# Nanobody edits against a BrnT family toxin

The target, a BrnT family toxin: MFFEWDEGKNQSNIRKHGIDFADVPDMFNHPMLIRRDEDVECAEERWVSLGWLKALIGVVVYTERRGEVIRIISARKATKREARYYDQIIEN

The starting binder, a 124-residue nanobody: EVQLVESGGGLVKPGGSLRLSCAASGFAVSSYTMAWFRQAPGKEREFVSAIGLFGITDYADSVKGRFTISRDNAKNSLYLQMNSLRAEDTAVYYCAAASPMTDDYRDEANYDYWGQGTLVTVSS

Predicted complex (target, then binder):
């Protein structure tokens, strides 16, 4: 599994949300709640995940490309409600 | 083109019920944080309820236990079931949409798309 992103988008994401895309790959080593983003007009499917983002719960939008490449689109901290939902489903 | 169109408002007696609908076009309701706001005459617009990622909901304290937000992805619509209506619920109700990356569901400044509103009047 390989990860890529647009560095310009990463810099914007750091300014807006305080999350560096370089920290996102670790989320994929933990349980995730995943859903399909059905409002995508591009050729590749978008996914939204809720999971561990280093020391906190985060929300990540990504696409899957050929050859098991994950393209990271955006990332943020989960809200308190989202983190609670994750705990209820994954950890009790 | 993005559009949100509210319907279902009307005149109802205290203790009554109404169901508001919001039909969305130009985007999928499942991909956005969807919310209801309301504005009573002479007051600022206030948060009522939101539904976000994974169906996670939030409610203003004044409506919790009486109002239920839901969405139907197949019909691309948002709903607000309003029970036990009170005179203070009289307002124009607005449907709104924000990016799923919005982290404050209650702040109206985070909502990019708004409907024109539907009037709910609760009067004896």
């Amino acid at each position: 599994m390989f990860f890529e992103w647009d560095e310009g988008k990463n810099q914007s994401n750091i300014r807006k949300h305080g999350i560096d895309f370089a920290d996102v790959p670790d989320m994929f080593n933990h349980p995730m709640l995943i859903r399909r983003d059905e409002d995508v007009e591009c050729a590749e499917e978008r996914w939204v995940s809720l999971g561990w983002l280093k020391a906190l719960i985060g929300v990540v939008v990504y696409t899957e490309r050929r050859g098991e490449v994950i393209r990271i689109i955006s990332a943020r901290k989960a809200t308190k409600r989202e983190a609670r939902y994750y705990d209820q489903i994954i950890e009790n | 083109e993005v559009q949100l169109v509210e319907s279902g408002g009307g005149l109802v007696k205290p203790g009554g019920s109404l169901r508001l609908s919001c039909a969305a076009s130009g985007f999928a309701v499942s991909s956005y944080t969807m919310a209801w706001f309301r504005q009573a005459p002479g007051k600022e617009r206030e948060f009522v309820s939101a539904i976000g990622l994974f169906g996670i909901t939030d409610y203003a304290d004044s409506v919790k236990g009486r109002f239920t937000i839901s969405r139907d992805n197949a019909k691309n619509s948002l709903y607000l079931q309003m029970n036990s209506l009170r005179a203070e619920d009289t307002a124009v109700y607005y449907c709104a949409a924000a990016s799923p990356m919005t982290d404050d569901y209650r702040d109206e400044a985070n909502y990019d798309y708004w409907g024109q509103g539907t009037l709910v009047t609760v009067s004896s």

The site combines a hydrophobic strand surface with charged surroundings, including target Asp37 and Asp39 in a loop and Arg81 and Glu82 in a helix. Of the nanobody's three binding loops, CDR1 meets the acidic loop, CDR2 spans strands and helix, and CDR3 lies around target Arg76.

Numbering is sequential along each chain and follows no antibody scheme. Every structure and outcome here reflects a computational view of the interface, not a laboratory measurement. Each mutant is made from and compared with the running best, initially the starting binder.

## A28G

Should A28G be adopted, the target is predicted to be held about as tightly. Glycine loses alanine's packing against target Asp39 but keeps the backbone hydrogen bond, so the methyl group seems dispensable. The edit is not kept.

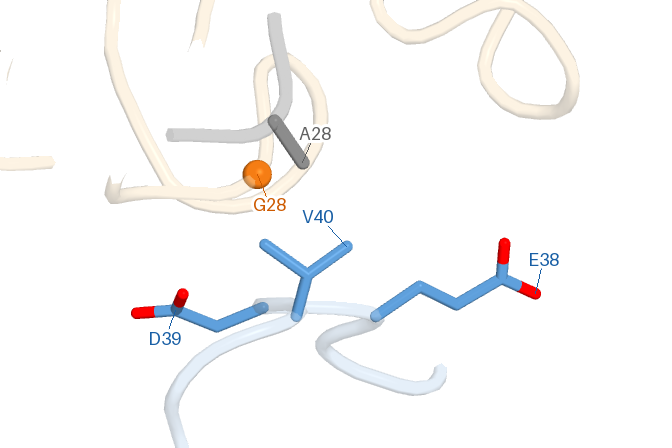
A28G near target Glu38, Asp39 and Val40, with the old side chain gray, the new orange and target residues blue. Here and below, any dashes link polar atoms that lie close in one sampled model; the description keeps to bonds found in a majority of the models.

## S30N

The computed effect of S30N is neutral for binding. Either residue hydrogen-bonds to target Arg35 through the backbone, which plausibly explains the tolerance. The binder retains Ser30.

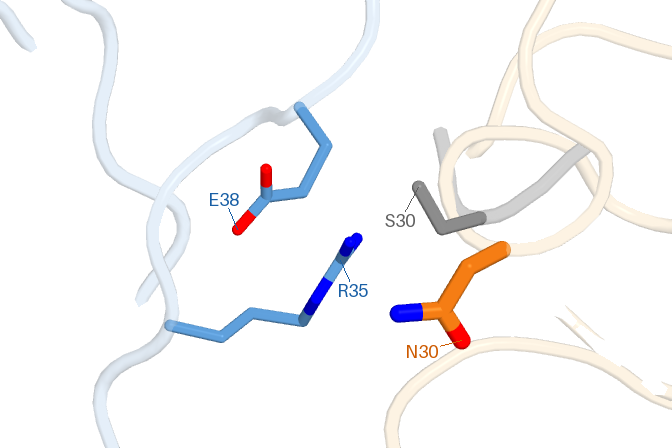
S30N beside target Arg35 and Glu38.

## Y32P

Y32P appears, in the prediction, to have little effect on binding. Tyrosine only grazes target Asp39 and proline makes no lasting contact, while binder Ser31 gains packing against target Glu38. The tyrosine stays.

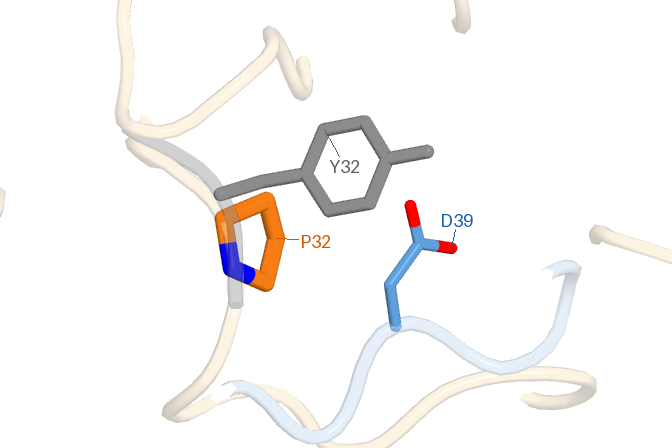
Y32P with target Asp39.

## S30K/F54H

The thing to know about S30K/F54H is that it greatly weakens the predicted interaction, and it is dropped. In the running best, binder Ser30 bonds to target Arg35, and Phe54 rests against target Leu33, Ile34, Arg35, Leu50 and Tyr85. The mutant cannot be placed reliably. Polar histidine may suit that greasy patch poorly, or lysine may repel the arginine, but neither edit is isolated.

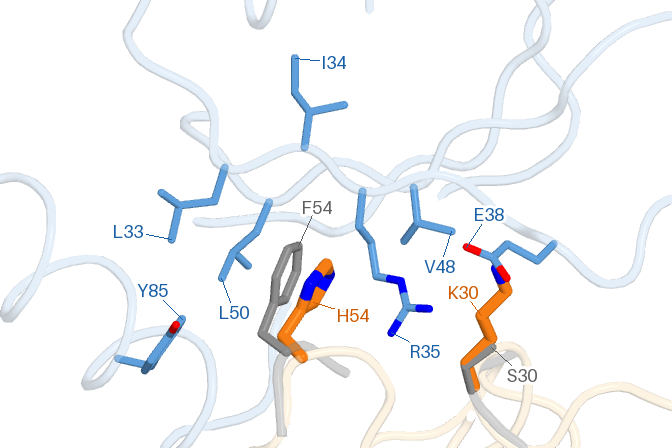
S30K/F54H laid onto the earlier pose, with target Leu33, Ile34, Arg35, Leu50 and Tyr85.

## A28V

With A28V, the expected hold on the target is about the same. Valine preserves the backbone bond and packing with target Asp39, and binder Tyr32 gains a hydrogen bond to that aspartate without evident benefit. Alanine stays.

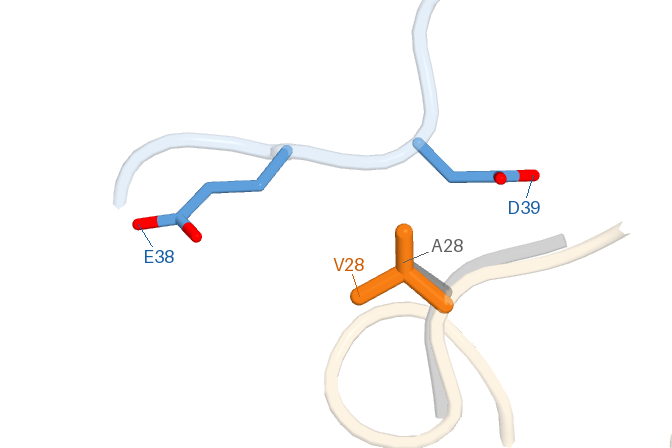
A28V beside target Glu38 and Asp39.

## I56V

The modelled effect of I56V is neutral. Although one carbon smaller, valine still lies against target Arg81, Glu82 and Tyr85, suggesting that either branched side chain covers this helix adequately. Isoleucine is retained.

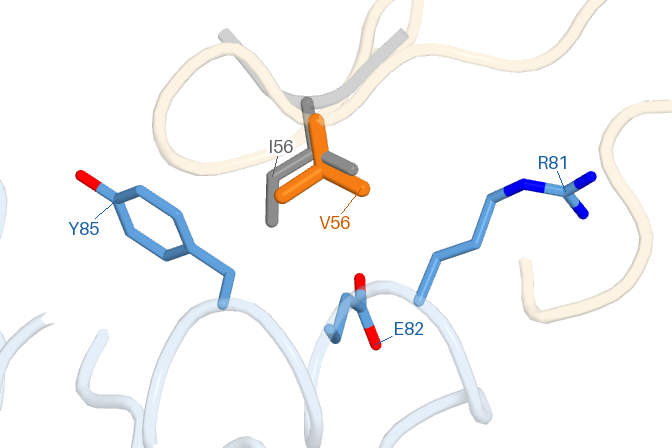
I56V against target Arg81, Glu82 and Tyr85.

## F27Y/L53Y

F27Y/L53Y appears to impair predicted binding and is set aside. Beforehand, binder Phe27 brushes target Asp39, and Leu53 sits on target Val48 and Val59. A larger, more polar tyrosine might fit those valines badly, but the mutant's pose is uncertain and either edit could be responsible.

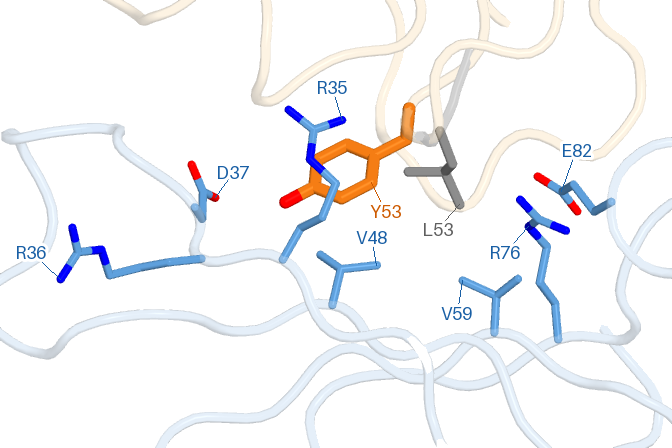
L53Y among target Arg35, Val48, Val59 and Arg76.

## F27S/M101Y

The main point about F27S/M101Y is that it sharply weakens the modelled interaction. Binder Met101 normally nestles among target Val59, Val61, Ser74, Ala75 and Arg76, where a rigid ring may not fit. Binder Phe27 hardly reaches the target but could support CDR1's shape. No dependable pose emerges, the two effects cannot be separated, and neither edit is kept.

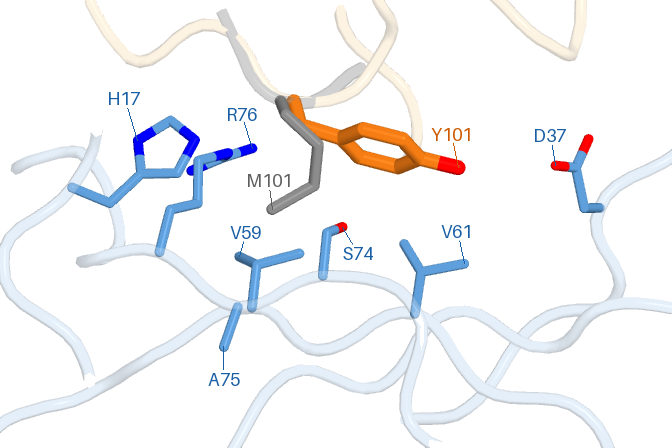
M101Y with target Val59, Val61, Ser74, Ala75 and Arg76.

## S31N

Should S31N be adopted, a weaker hold is predicted, so serine stays. It hydrogen-bonds to target Asp37 and the backbone of Asp39, and also packs against the latter. Asparagine may be too large for this close arrangement, though its own contacts are unresolved.

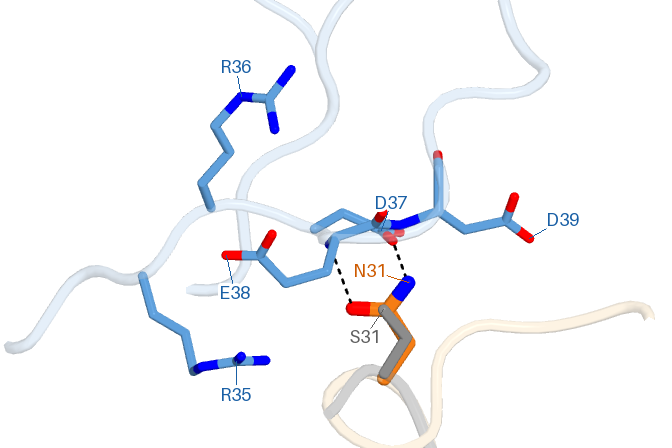
S31N beside target Asp37, Glu38 and Asp39.

## D103E

The computed effect of D103E is strongly favorable for binding. Aspartate only skims target Arg76 and Thr79, whereas glutamate hydrogen-bonds to target His17 and packs against Arg76. The extra methylene probably supplies the reach while preserving the charge. Although binder Tyr105 loses its hydrogen bond to target Glu82, this mutant becomes the running best.

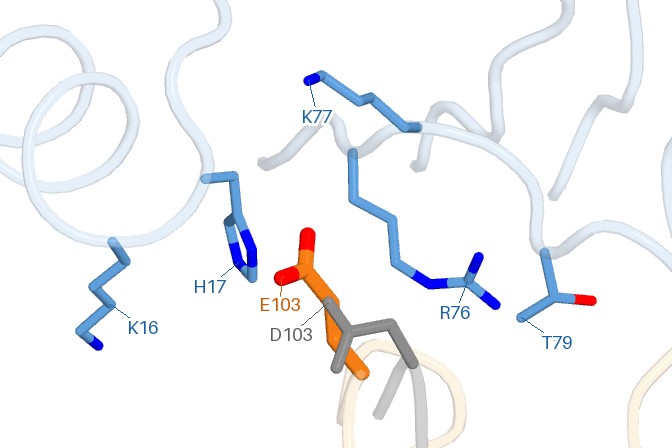
D103E with target His17, Arg76 and Thr79.

## M101D

M101D appears to impair modelled binding severely and is rejected. Methionine's packing around target Val59 and Val61 gives way to an uncertain pose. A short carboxylate would likely cover less of this surface and be costly to withdraw from water.

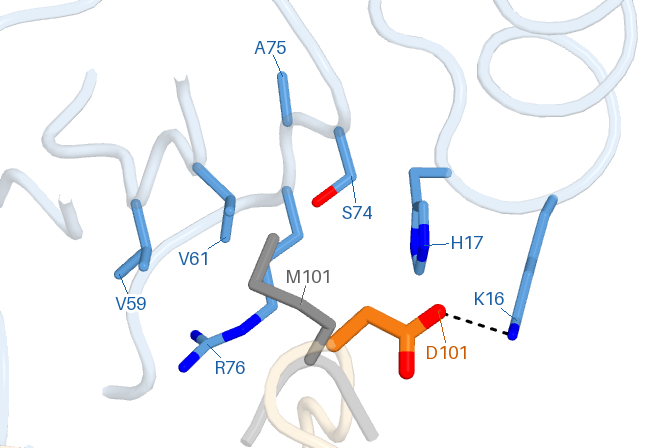
M101D near target Val59, Val61 and Arg76.

## M101R

The thing to know about M101R is that it greatly weakens the predicted interaction. Arginine has length, yet yields no trustworthy pose. With both charges disfavored, the surface around target Val59 and Val61 seems to need a nonpolar partner. Methionine stays.

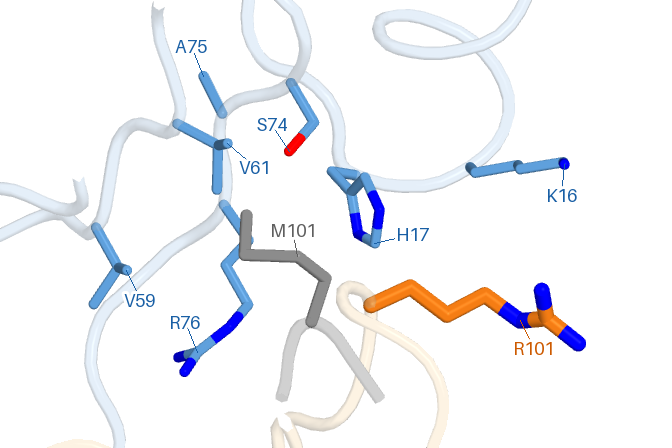
M101R near target Val59, Val61 and Arg76.

## Y32V

With Y32V, the target is expected to be held far more weakly, and the edit is dropped. Losing a glancing contact with target Asp39 does not explain this. Proline also loses it and is tolerated, albeit in a binder lacking D103E.

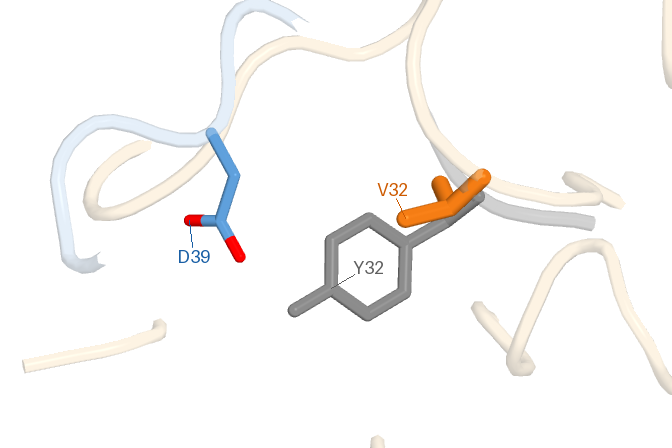
Y32V with target Asp39.

## P100L

The predicted effect of P100L is favorable, and it joins the running best. The backbone hydrogen bond to target Arg76 persists, while binder Leu53 gains packing against target Arg35. Leucine adds no contact itself, so removing proline's constraint may let the loops settle better.

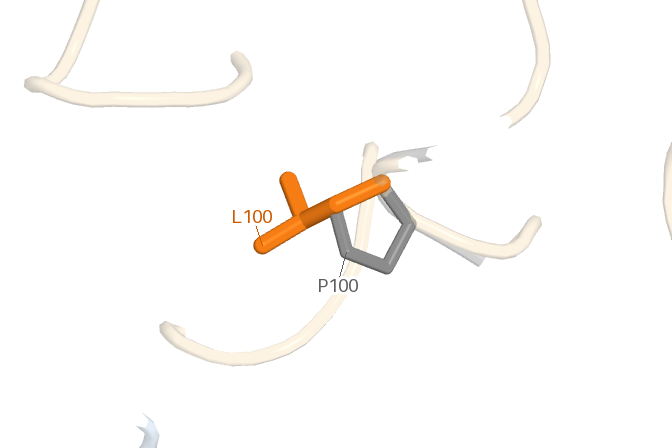
P100L in close-up, with no target residue near enough to draw.

## T33F

T33F appears to impair computed binding greatly and is not kept. Threonine has no stable target contact, and the mutant has no reliable placement. The ring might crowd neighboring loops in this sequence, but the contacts offer no explanation.

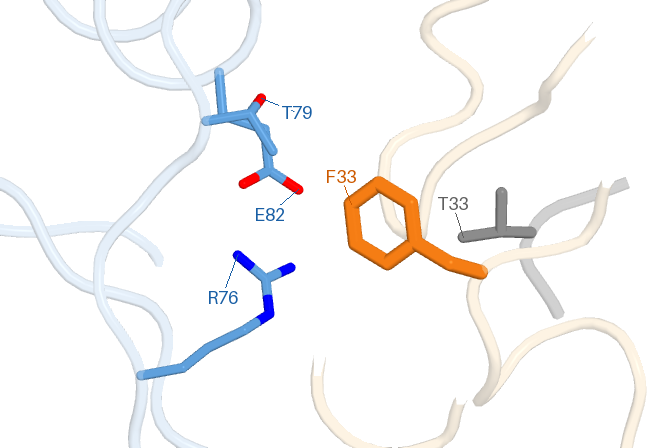
T33F with target Arg76, Thr79 and Glu82.

## A28N/L100E

What matters about A28N/L100E is that it weakens the predicted interaction by a wide margin. Binder Ala28 and Leu100 make backbone bonds to target Asp39 and Arg76, respectively, and the mutant's contacts are uncertain. Either polar replacement might disturb its loop. Both are discarded.

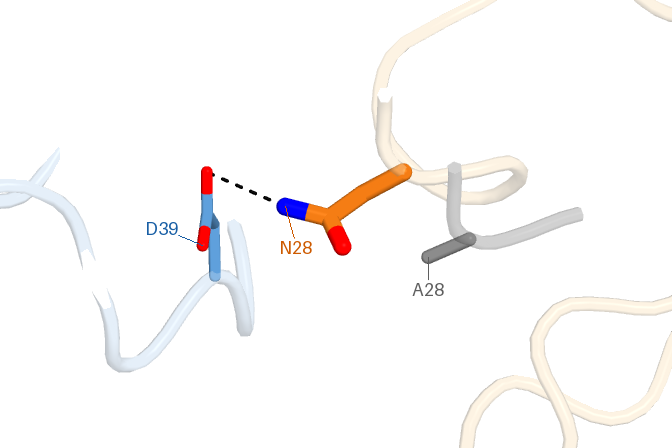
A28N beside target Asp39.

## T102E

Should T102E be adopted, the predicted hold is essentially unchanged. Both residues merely graze target Arg76. Binder Ser31 loses packing against target Asp39, and binder Glu103 loses its bond to target His17, suggesting that this bond alone does not explain the benefit of D103E. Threonine stays.

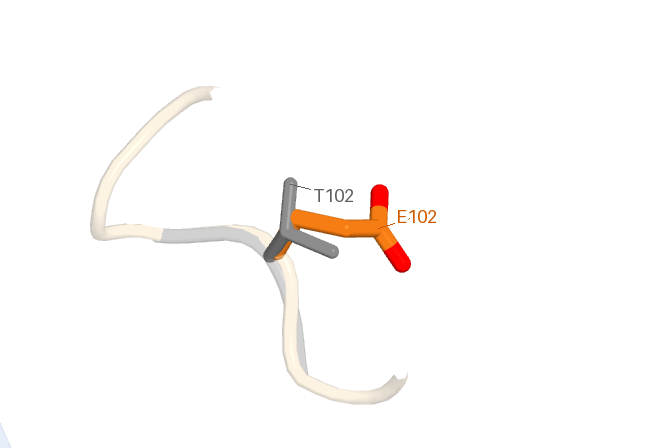
T102E in close-up, with no target residue near enough to draw.

## T33F/G55D

The modelled effect of T33F/G55D is favorable, and both edits enter the running best. Binder Phe33 now lightly touches target Arg76 and Glu82, while position 55 still makes no steady contact. Binder Ala28 gains packing against target Glu38, and binder Arg106 no longer sits near the like charge of target Arg81.

T33F alone fares badly in the same background, so G55D makes the difference, perhaps by reshaping CDR2 to accommodate the ring. Its effect without T33F is untested.

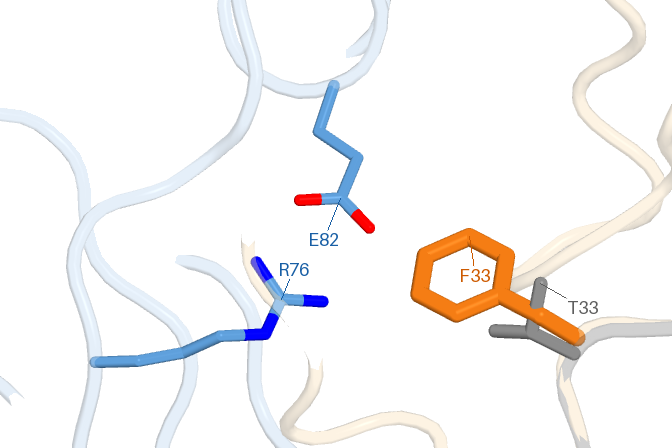
T33F with target Arg76 and Glu82.

## L100H/Y105D

L100H/Y105D appears to impair predicted binding and is not carried forward. Histidine keeps the backbone bond to target Arg76 and adds packing against Val48, but aspartate loses tyrosine's contact with target Thr79. Binder Ala28, Leu53 and Met101 lose packing against target Glu38, Arg35 and Val59, respectively, and binder Arg106 again approaches target Arg81. This suggests a general loosening, attributable to neither edit individually.

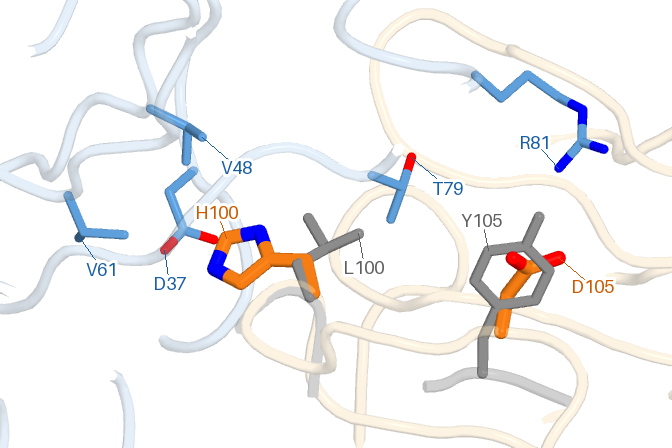
L100H/Y105D with target Val48, Thr79 and Arg81.

## The resulting design

The overall best carries T33F/G55D/P100L/D103E and is predicted to bind far better than the start, with a confidently modelled interface.

Its sequence: EVQLVESGGGLVKPGGSLRLSCAASGFAVSSYFMAWFRQAPGKEREFVSAIGLFDITDYADSVKGRFTISRDNAKNSLYLQMNSLRAEDTAVYYCAAASLMTEDYRDEANYDYWGQGTLVTVSS

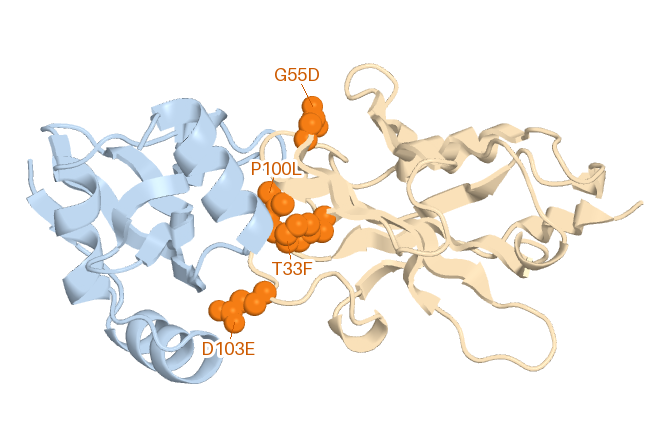
The final complex, with the target pale blue, the binder pale orange and side chains that differ from the start as orange spheres.

## What this target wants

The predictions favor hydrophobic side chains over the target's strands: binder Leu53, Phe54 and flexible Met101. At the target helix, binder position 56 accepts isoleucine or valine, and Asp58 forms a salt bridge with target Arg81.

Polar positions seem to depend on length. Small Ser31 suits the target's acidic loop, while the longer Glu103 reaches target His17 and Arg76. Binder Leu100 and the Phe33/Asp55 pair are also favored, probably through loop shape.

The predictions argue against charge at binder position 101, asparagine at 31, valine at 32, and Phe33 without Asp55. More polar replacements at 53, 54, 100 and 105 also warrant caution, although that evidence comes only from paired edits.